# Engineering a nanobody against a Bacillaceae group-specific protein

The target, a group-specific protein from Bacillaceae: MRFYLASSFRNVEAVRMLATSLKKLGYTQTYDWTQHQRASEVHELKAIGELEKQAVERADLFILLLPAGKGSHVELGLALAHHKPILIYSPPGTVVDPSTFYYLNGVTHRESELNDLPTIIDEWVRST

The starting binder, a nanobody of 112 residues: EVQLVESGGGLVQAGGSLRLSCVASGITYPTFVLAWYRQPPGNERDWVATIDDGITVYADSVKGRFTVSRDNAKNTLYLQMNSLEPEDTATYYCWDLRYRIWGQGTLVTVSS

Residues are numbered sequentially along each chain, not by an antibody scheme. All structures and binding effects described here are predicted by computation rather than measured in a laboratory.

The site comprises a helical stretch of the target, from His43 to Arg58, and neighbouring loop residues, including Thr30, Tyr31 and His36. On the helix, nonpolar Ala47, Ile48 and Leu51 lie among charged residues such as Glu44, Lys46 and Glu50. The nanobody meets this surface with its three complementarity-determining regions (CDRs) and its framework. Framework Tyr37 and Trp102 rest against target His43, while binder Trp47 covers target Lys46, Ala47 and Glu50.

Each step mutates the running best, initially the starting binder, and is judged against it.

## Step 1: p.Leu97Phe

Under p.Leu97Phe, the predicted affinity moves upward. In CDR3, Leu97 lies against target His36 and Ile48, whereas Phe97 settles along target Glu44, Ala47 and Ile48. The broad ring probably covers the helix better, enough to outweigh the hydrogen bonds lost by binder Thr50 and Arg100. Phe97 is carried forward.

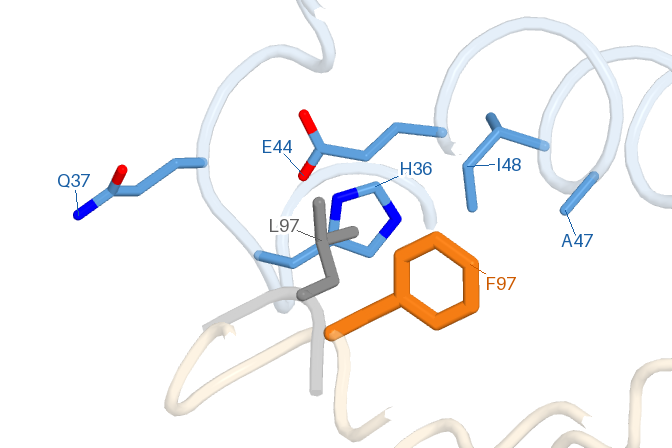
Close-up of p.Leu97Phe, with the old side chain gray, the new one orange, and target His36, Gln37, Glu44, Ala47 and Ile48 blue. Dashes in these pictures mark polar contacts in a single prediction; the description keeps to bonds found in a majority of the models.

## Step 2: p.Ile55Glu

Affinity after p.Ile55Glu is predicted to be reduced. Ile55, in CDR2, rests against target Arg58. Although glutamate could in principle pair with arginine, the variant has no reliable bound arrangement. Nonpolar contact may matter more here than complementary charge, and Ile55 stays.

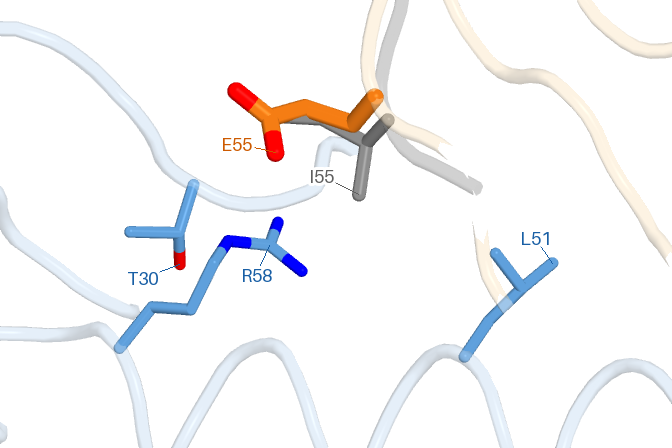
The p.Ile55Glu mutation beside target Thr30, Leu51 and Arg58.

## Step 3: p.Asp52Glu + p.Arg100Glu

The pair p.Asp52Glu + p.Arg100Glu greatly weakens predicted binding. Beforehand, CDR2 Asp52 contacts target Tyr31 and Leu51, and CDR3 Arg100 forms a salt bridge with target Glu44. The variant cannot be placed with confidence. Reversing the charge at 100 plausibly repels Glu44, but the longer side chain at 52 may also contribute. Neither mutation is kept.

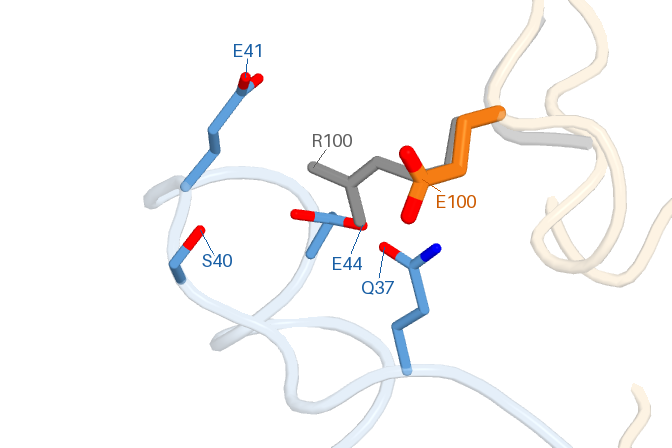
The p.Arg100Glu mutation, with the variant laid onto the earlier pose, near target Gln37, Ser40, Glu41 and Glu44.

## Step 4: p.Val57Leu + p.Arg98Tyr

In the p.Val57Leu + p.Arg98Tyr variant, the modelled interaction is much weakened. CDR2 Val57 sits against target Glu50, Leu51 and Gln54, while CDR3 Arg98 only grazes target Gln35. Leucine might crowd the helix, but no dependable complex emerges, and the two effects cannot be separated. Both mutations are dropped.

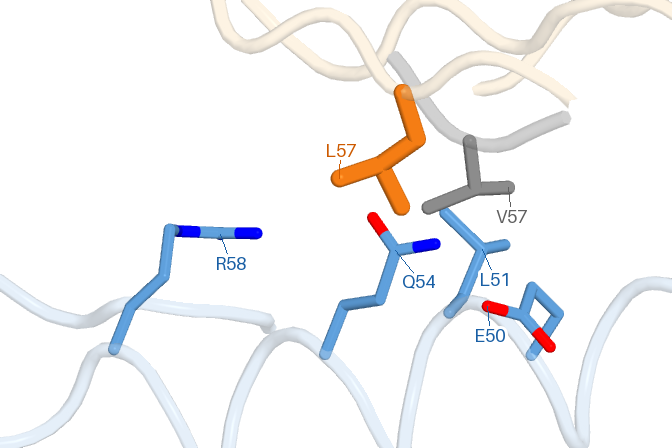
The p.Val57Leu mutation beside target Glu50, Leu51, Gln54 and Arg58.

## Step 5: p.Ile55Val

Under p.Ile55Val, the computed affinity hardly moves. One carbon smaller, valine trades packing against target Arg58 for glancing contact with Thr30, Leu51 and Arg58, and binder Asp52 leaves target Leu51. The position seems to tolerate a smaller nonpolar group, but the running best keeps Ile55.

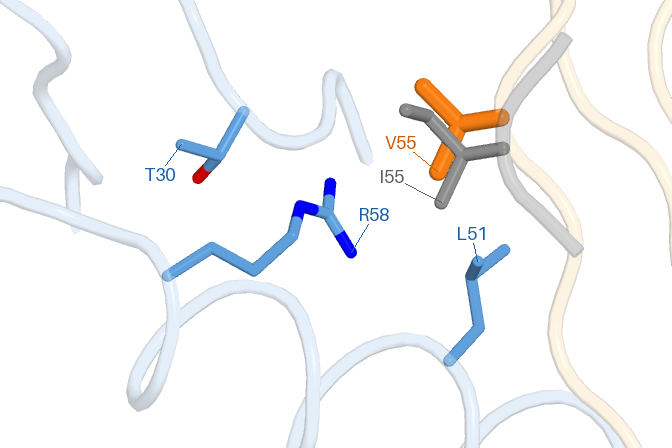
The p.Ile55Val mutation near target Thr30, Leu51 and Arg58.

## Step 6: p.Asp52Pro + p.Val57Lys

Predicted affinity after p.Asp52Pro + p.Val57Lys is sharply reduced. The original CDR2 residues together touch target Tyr31, Glu50, Leu51 and Gln54; where their replacements sit is uncertain. Proline may distort the loop, or lysine may fit poorly against the helix despite the nearby glutamate. The pair is discarded.

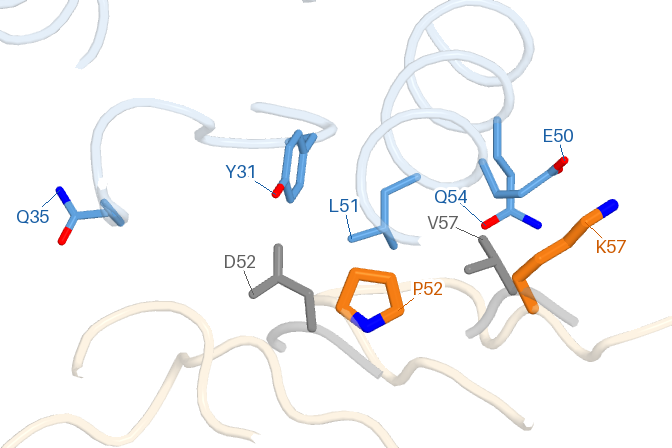
The p.Asp52Pro and p.Val57Lys mutations with target Tyr31, Gln35, Glu50, Leu51 and Gln54.

## Step 7: p.Ile55Asp + p.Phe97Leu

Together, p.Ile55Asp + p.Phe97Leu are expected to weaken binding severely. They replace the isoleucine against target Arg58 and the ring against target Glu44, Ala47 and Ile48, leaving no convincing pose. Steps 1 and 2 suggest that both leucine at 97 and an acid at 55 carry a cost, although their shares are unknown. Neither is retained.

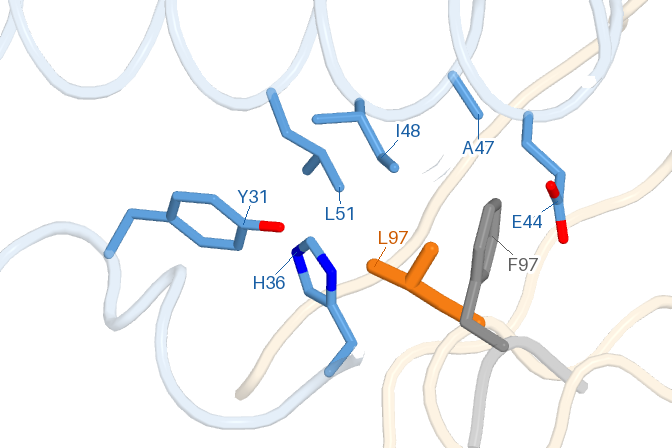
The p.Phe97Leu mutation among target Tyr31, His36, Glu44, Ala47, Ile48 and Leu51.

## Step 8: p.Phe97Ser

In the p.Phe97Ser variant, the predicted interaction is greatly weakened. Its bound geometry is unresolved, but small, polar serine presumably cannot cover target Ala47 and Ile48 as the ring does. This single mutation shows how much the modelled interface depends on Phe97, which stays.

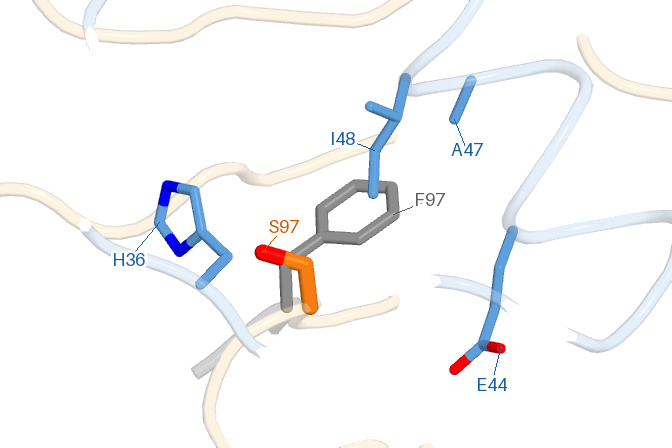
The p.Phe97Ser mutation beside target His36, Glu44, Ala47 and Ile48.

## Step 9: p.Arg100Ile

Under p.Arg100Ile, the computed affinity moves steeply downward. Isoleucine cannot reproduce the salt bridge to target Glu44, and the variant finds no well-defined placement. The cause could be the lost charge, the shorter reach or the branching close to the backbone. Arg100 is retained.

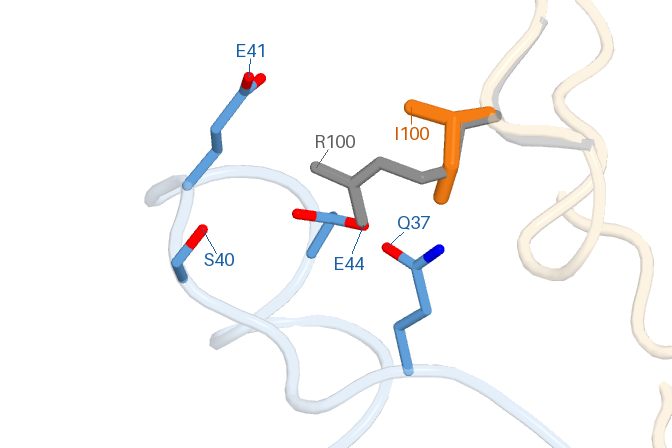
The p.Arg100Ile variant laid onto the earlier pose, with target Gln37, Ser40, Glu41 and Glu44.

## Step 10: p.Arg100Tyr

Modelled affinity after p.Arg100Tyr is essentially unchanged. The salt bridge gives way to tyrosine packing against target Gln37 and Glu44. Positive charge therefore appears dispensable if another long side chain with a polar tip supplies contact, as isoleucine presumably cannot. The running best keeps Arg100.

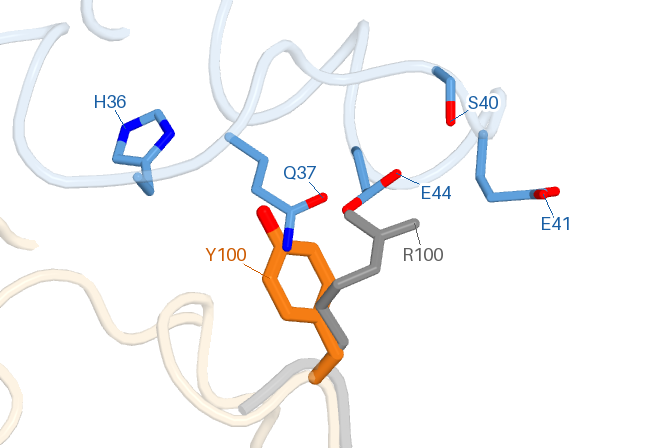
The p.Arg100Tyr mutation near target His36, Gln37, Ser40, Glu41 and Glu44.

## Step 11: p.Val57Ala

The mutation p.Val57Ala improves predicted binding. Alanine preserves valine's contacts with target Glu50, Leu51 and Gln54. Elsewhere, binder Val33 gains target His36, binder Thr50 gains target Leu51, and binder Asp52 forms a hydrogen bond to target Tyr31 while leaving Leu51. Binder Ile55 loses its packing against target Arg58. The smaller side chain may let CDR2 seat more comfortably, which would fit the results for leucine and lysine in steps 4 and 6. Ala57 is carried forward.

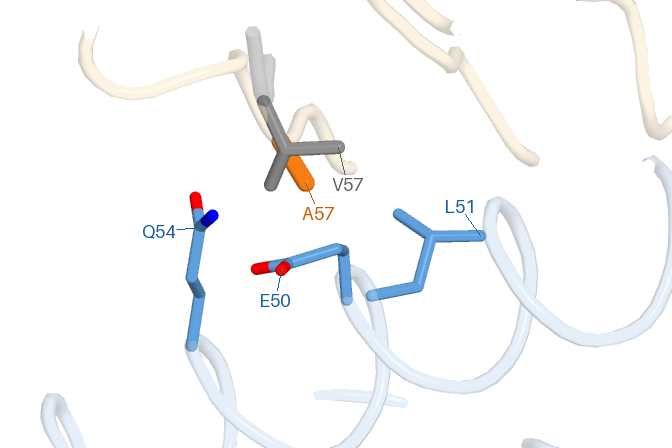
The p.Val57Ala mutation beside target Glu50, Leu51 and Gln54.

## Step 12: p.Phe97Pro

In the p.Phe97Pro variant, the computed interaction is drastically weakened. Proline removes the aromatic surface facing target Glu44, Ala47 and Ile48, and it also constrains the CDR3 backbone. With no trustworthy pose to inspect, either explanation is possible. Phe97 remains.

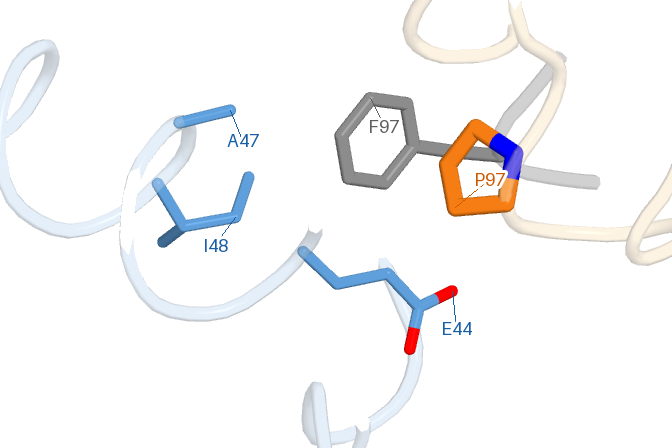
The p.Phe97Pro variant laid onto the earlier pose, with target Glu44, Ala47 and Ile48.

## Step 13: p.Trp95Ile

Under p.Trp95Ile, the predicted affinity stays about level. CDR3 Trp95 contacts target His43 and Glu44, whereas isoleucine reaches only His43. New packing of binder Val33 against target Ile48, and of binder Asp52 against target His36, may compensate. The large ring seems optional, although Trp95 stays in the running best.

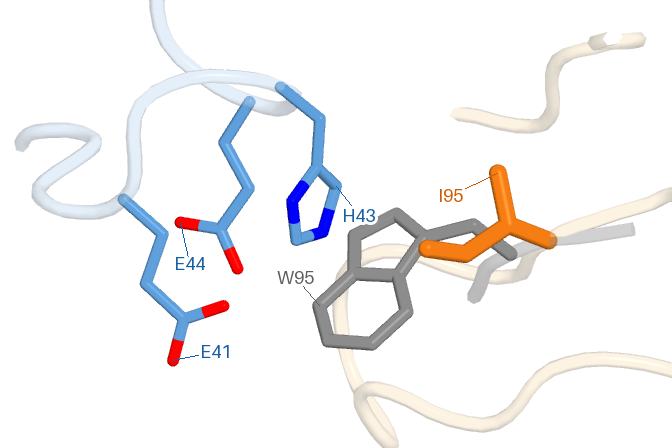
The p.Trp95Ile mutation near target Glu41, His43 and Glu44.

## Step 14: p.Phe97Trp

Expected affinity after p.Phe97Trp is greatly reduced. Tryptophan keeps phenylalanine's contacts with target Glu44 and Ile48 but loses Ala47, and binder Ile55 parts from target Tyr31. These modest changes do not fully explain so large a drop. Alongside leucine, serine and proline, the result suggests that position 97 needs a particular shape, which bulk or aromaticity alone does not supply. Phe97 is kept.

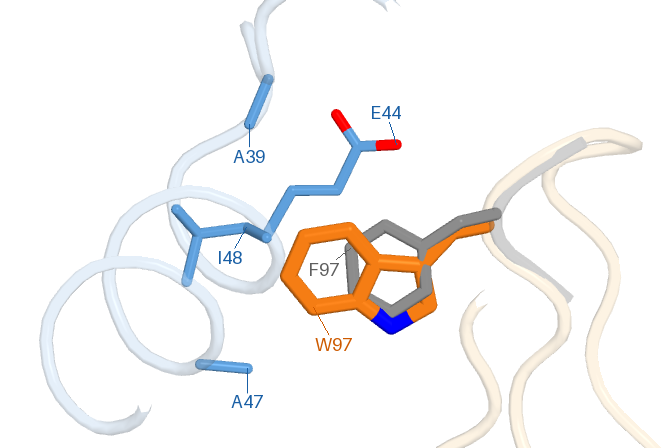
The p.Phe97Trp mutation beside target Ala39, Glu44, Ala47 and Ile48.

## Step 15: p.Asp52Trp + p.Tyr58Ile

The combination p.Asp52Trp + p.Tyr58Ile strongly weakens modelled binding. Trp52 gives up aspartate's hydrogen bond to target Tyr31, but spreads over target Tyr31, Asp32 and Gln35 and hydrogen-bonds to Gln35. At CDR2 position 58, a backbone hydrogen bond to target Gln54 fades to a faint touch. Binder Val33 gains target Ile48, while binder Ile55 loses target Tyr31. The added contacts apparently fail to repay what is disturbed, though either mutation could be responsible. Both are dropped.

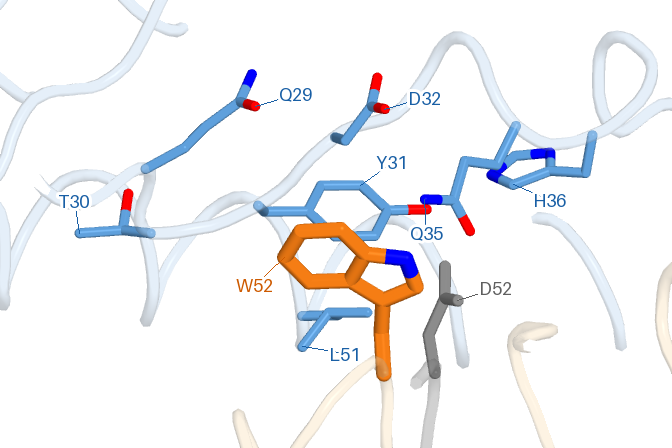
The p.Asp52Trp mutation with target residues including Tyr31, Asp32, Gln35 and His36.

## Step 16: p.Gly54Val

In the p.Gly54Val variant, the predicted interaction is strengthened. CDR2 Gly54 has no persistent contact, but valine reaches target Thr28 and Thr30, whose methyl groups suit a small nonpolar partner. Binder Ile55 also exchanges target Tyr31 for Leu51, Gln54 and Ala55 on the helix. This wider packing seems to outweigh losing the hydrogen bond from binder Asp52 to target Tyr31 and the contact of binder Ala57 with target Gln54. Val54 is carried forward.

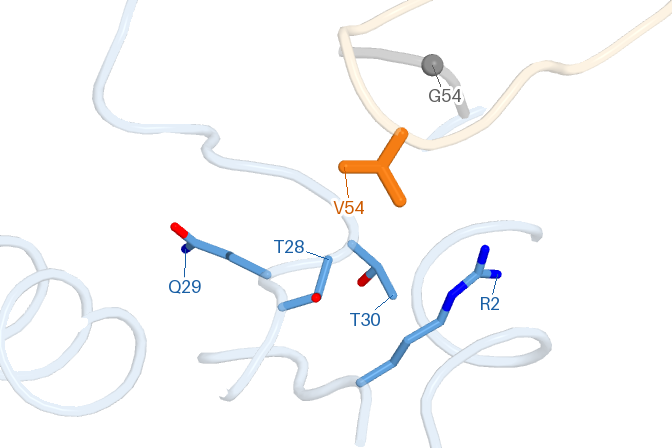
The p.Gly54Val mutation, with the old binder laid onto the new pose, near target Arg2, Thr28, Gln29 and Thr30.

## Step 17: p.Ile55Val + p.Thr56Ala

Under p.Ile55Val + p.Thr56Ala, the computed affinity moves upward. Val55 keeps target Leu51, Ala55 and Arg58 while releasing Thr30 and Gln54. Its CDR2 neighbour at 56 only brushes target Leu51 and Gln54, before and after. Binder Ala57 trades target Leu51 for Gln54, and binder Phe97 loses a contact with target His36.

These contacts offer no clear reason for the gain. Val55 alone is neutral in step 5, but its neighbours have since changed, so neither mutation can take sole credit. Both are carried forward.

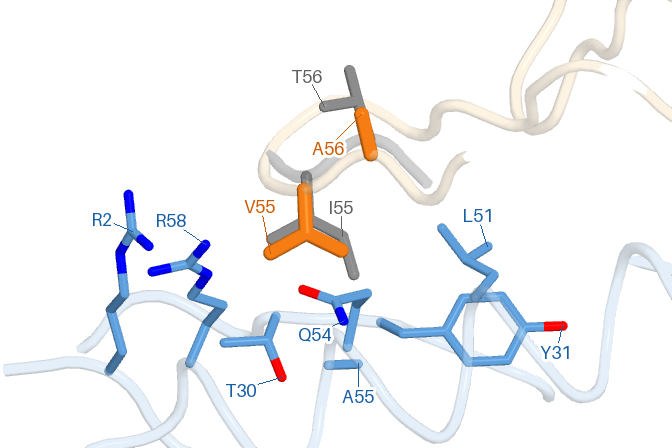
The p.Ile55Val and p.Thr56Ala mutations with target residues including Thr30, Leu51, Gln54, Ala55 and Arg58.

## Step 18: p.Asp52Ser

Predicted affinity after p.Asp52Ser is reduced. Asp52 now only skims target Thr30, Tyr31 and Leu51, whereas serine hydrogen-bonds to the Thr30 backbone and lies against Leu51. Binder Val55 gains target Thr30, but binder Phe97 exchanges target Ala47 for His36. That loss of Ala47, also seen in step 14, may cost more than the local gains return. Asp52 stays.

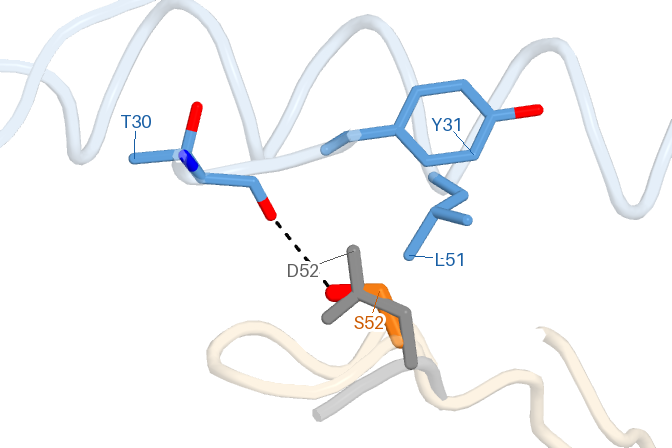
The p.Asp52Ser mutation beside target Thr30, Tyr31 and Leu51.

## Step 19: p.Thr50Phe + p.Ala56Val

The pair p.Thr50Phe + p.Ala56Val greatly weakens predicted binding. In CDR2, Phe50 adds target Tyr31 to threonine's contact with Leu51, while Val56 loses alanine's light touch on target Leu51 and Gln54. The whole pose shifts: binder Val33, Tyr37 and Trp47 gain contacts, but CDR1 Phe32 comes away from target Tyr31, Asp32 and Gln35. Added bulk at either position may push the nanobody out of its seat. Neither mutation is kept.

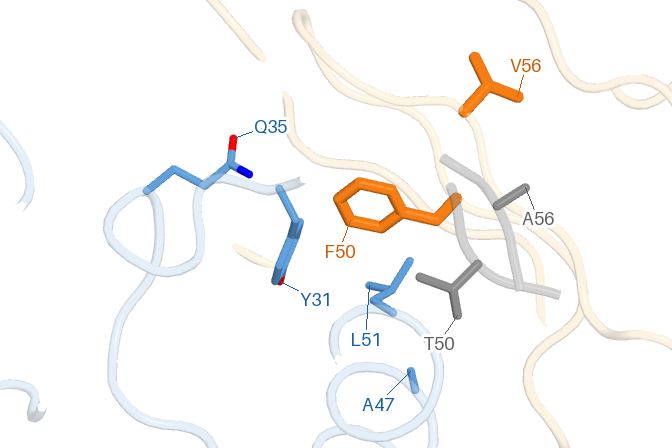
The p.Thr50Phe and p.Ala56Val mutations near target Tyr31, Gln35, Ala47 and Leu51.

## The final design

The overall best is the design from step 17, carrying p.Gly54Val + p.Ile55Val + p.Thr56Ala + p.Val57Ala + p.Leu97Phe. It is predicted to bind far better than the starting nanobody, with a confidently modelled interface.

Its sequence: EVQLVESGGGLVQAGGSLRLSCVASGITYPTFVLAWYRQPPGNERDWVATIDDVVAAYADSVKGRFTVSRDNAKNTLYLQMNSLEPEDTATYYCWDFRYRIWGQGTLVTVSS

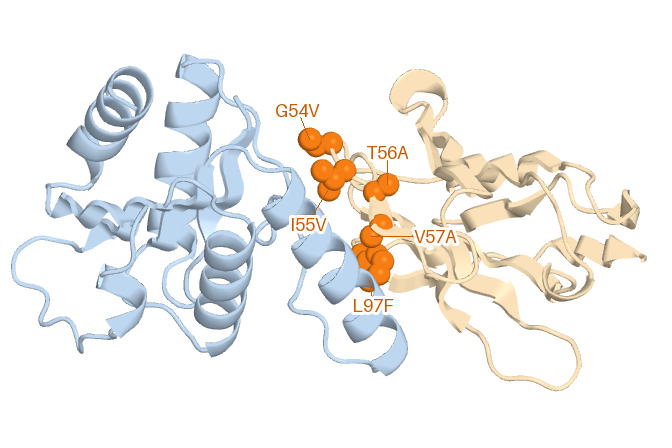
The whole final complex, with the target pale blue, the binder pale orange and the side chains that differ from the start as orange spheres.

## What this target wants from a binder

In CDR3, the predictions favor phenylalanine at 97, lying across target Glu44, Ala47 and Ile48. At 100 they favor a long side chain that reaches target Glu44, either arginine or tyrosine, while 95 accepts tryptophan or isoleucine against target His43.

In CDR2, they favor compact nonpolar residues: Val54 against target Arg2, Thr28 and Thr30; Val55, accompanied by Ala56, against target Leu51, Ala55 and Arg58; and Ala57 against target Glu50 and Gln54. Aspartate is preferred to serine at 52 despite its sparse contacts.

Binder Phe32, Val33 and Arg98 engage the target loop, and binder Tyr37, Trp47, Thr50 and Trp102 line the helix, although no step isolates their contributions.

The predictions disfavor every tested alternative to Phe97, an acid at 55 and isoleucine at 100. Paired mutations also caution, less conclusively, against added bulk at 50, 52, 56 and 57. New contacts appear to help most when they leave the existing fit against the helix and loop largely intact.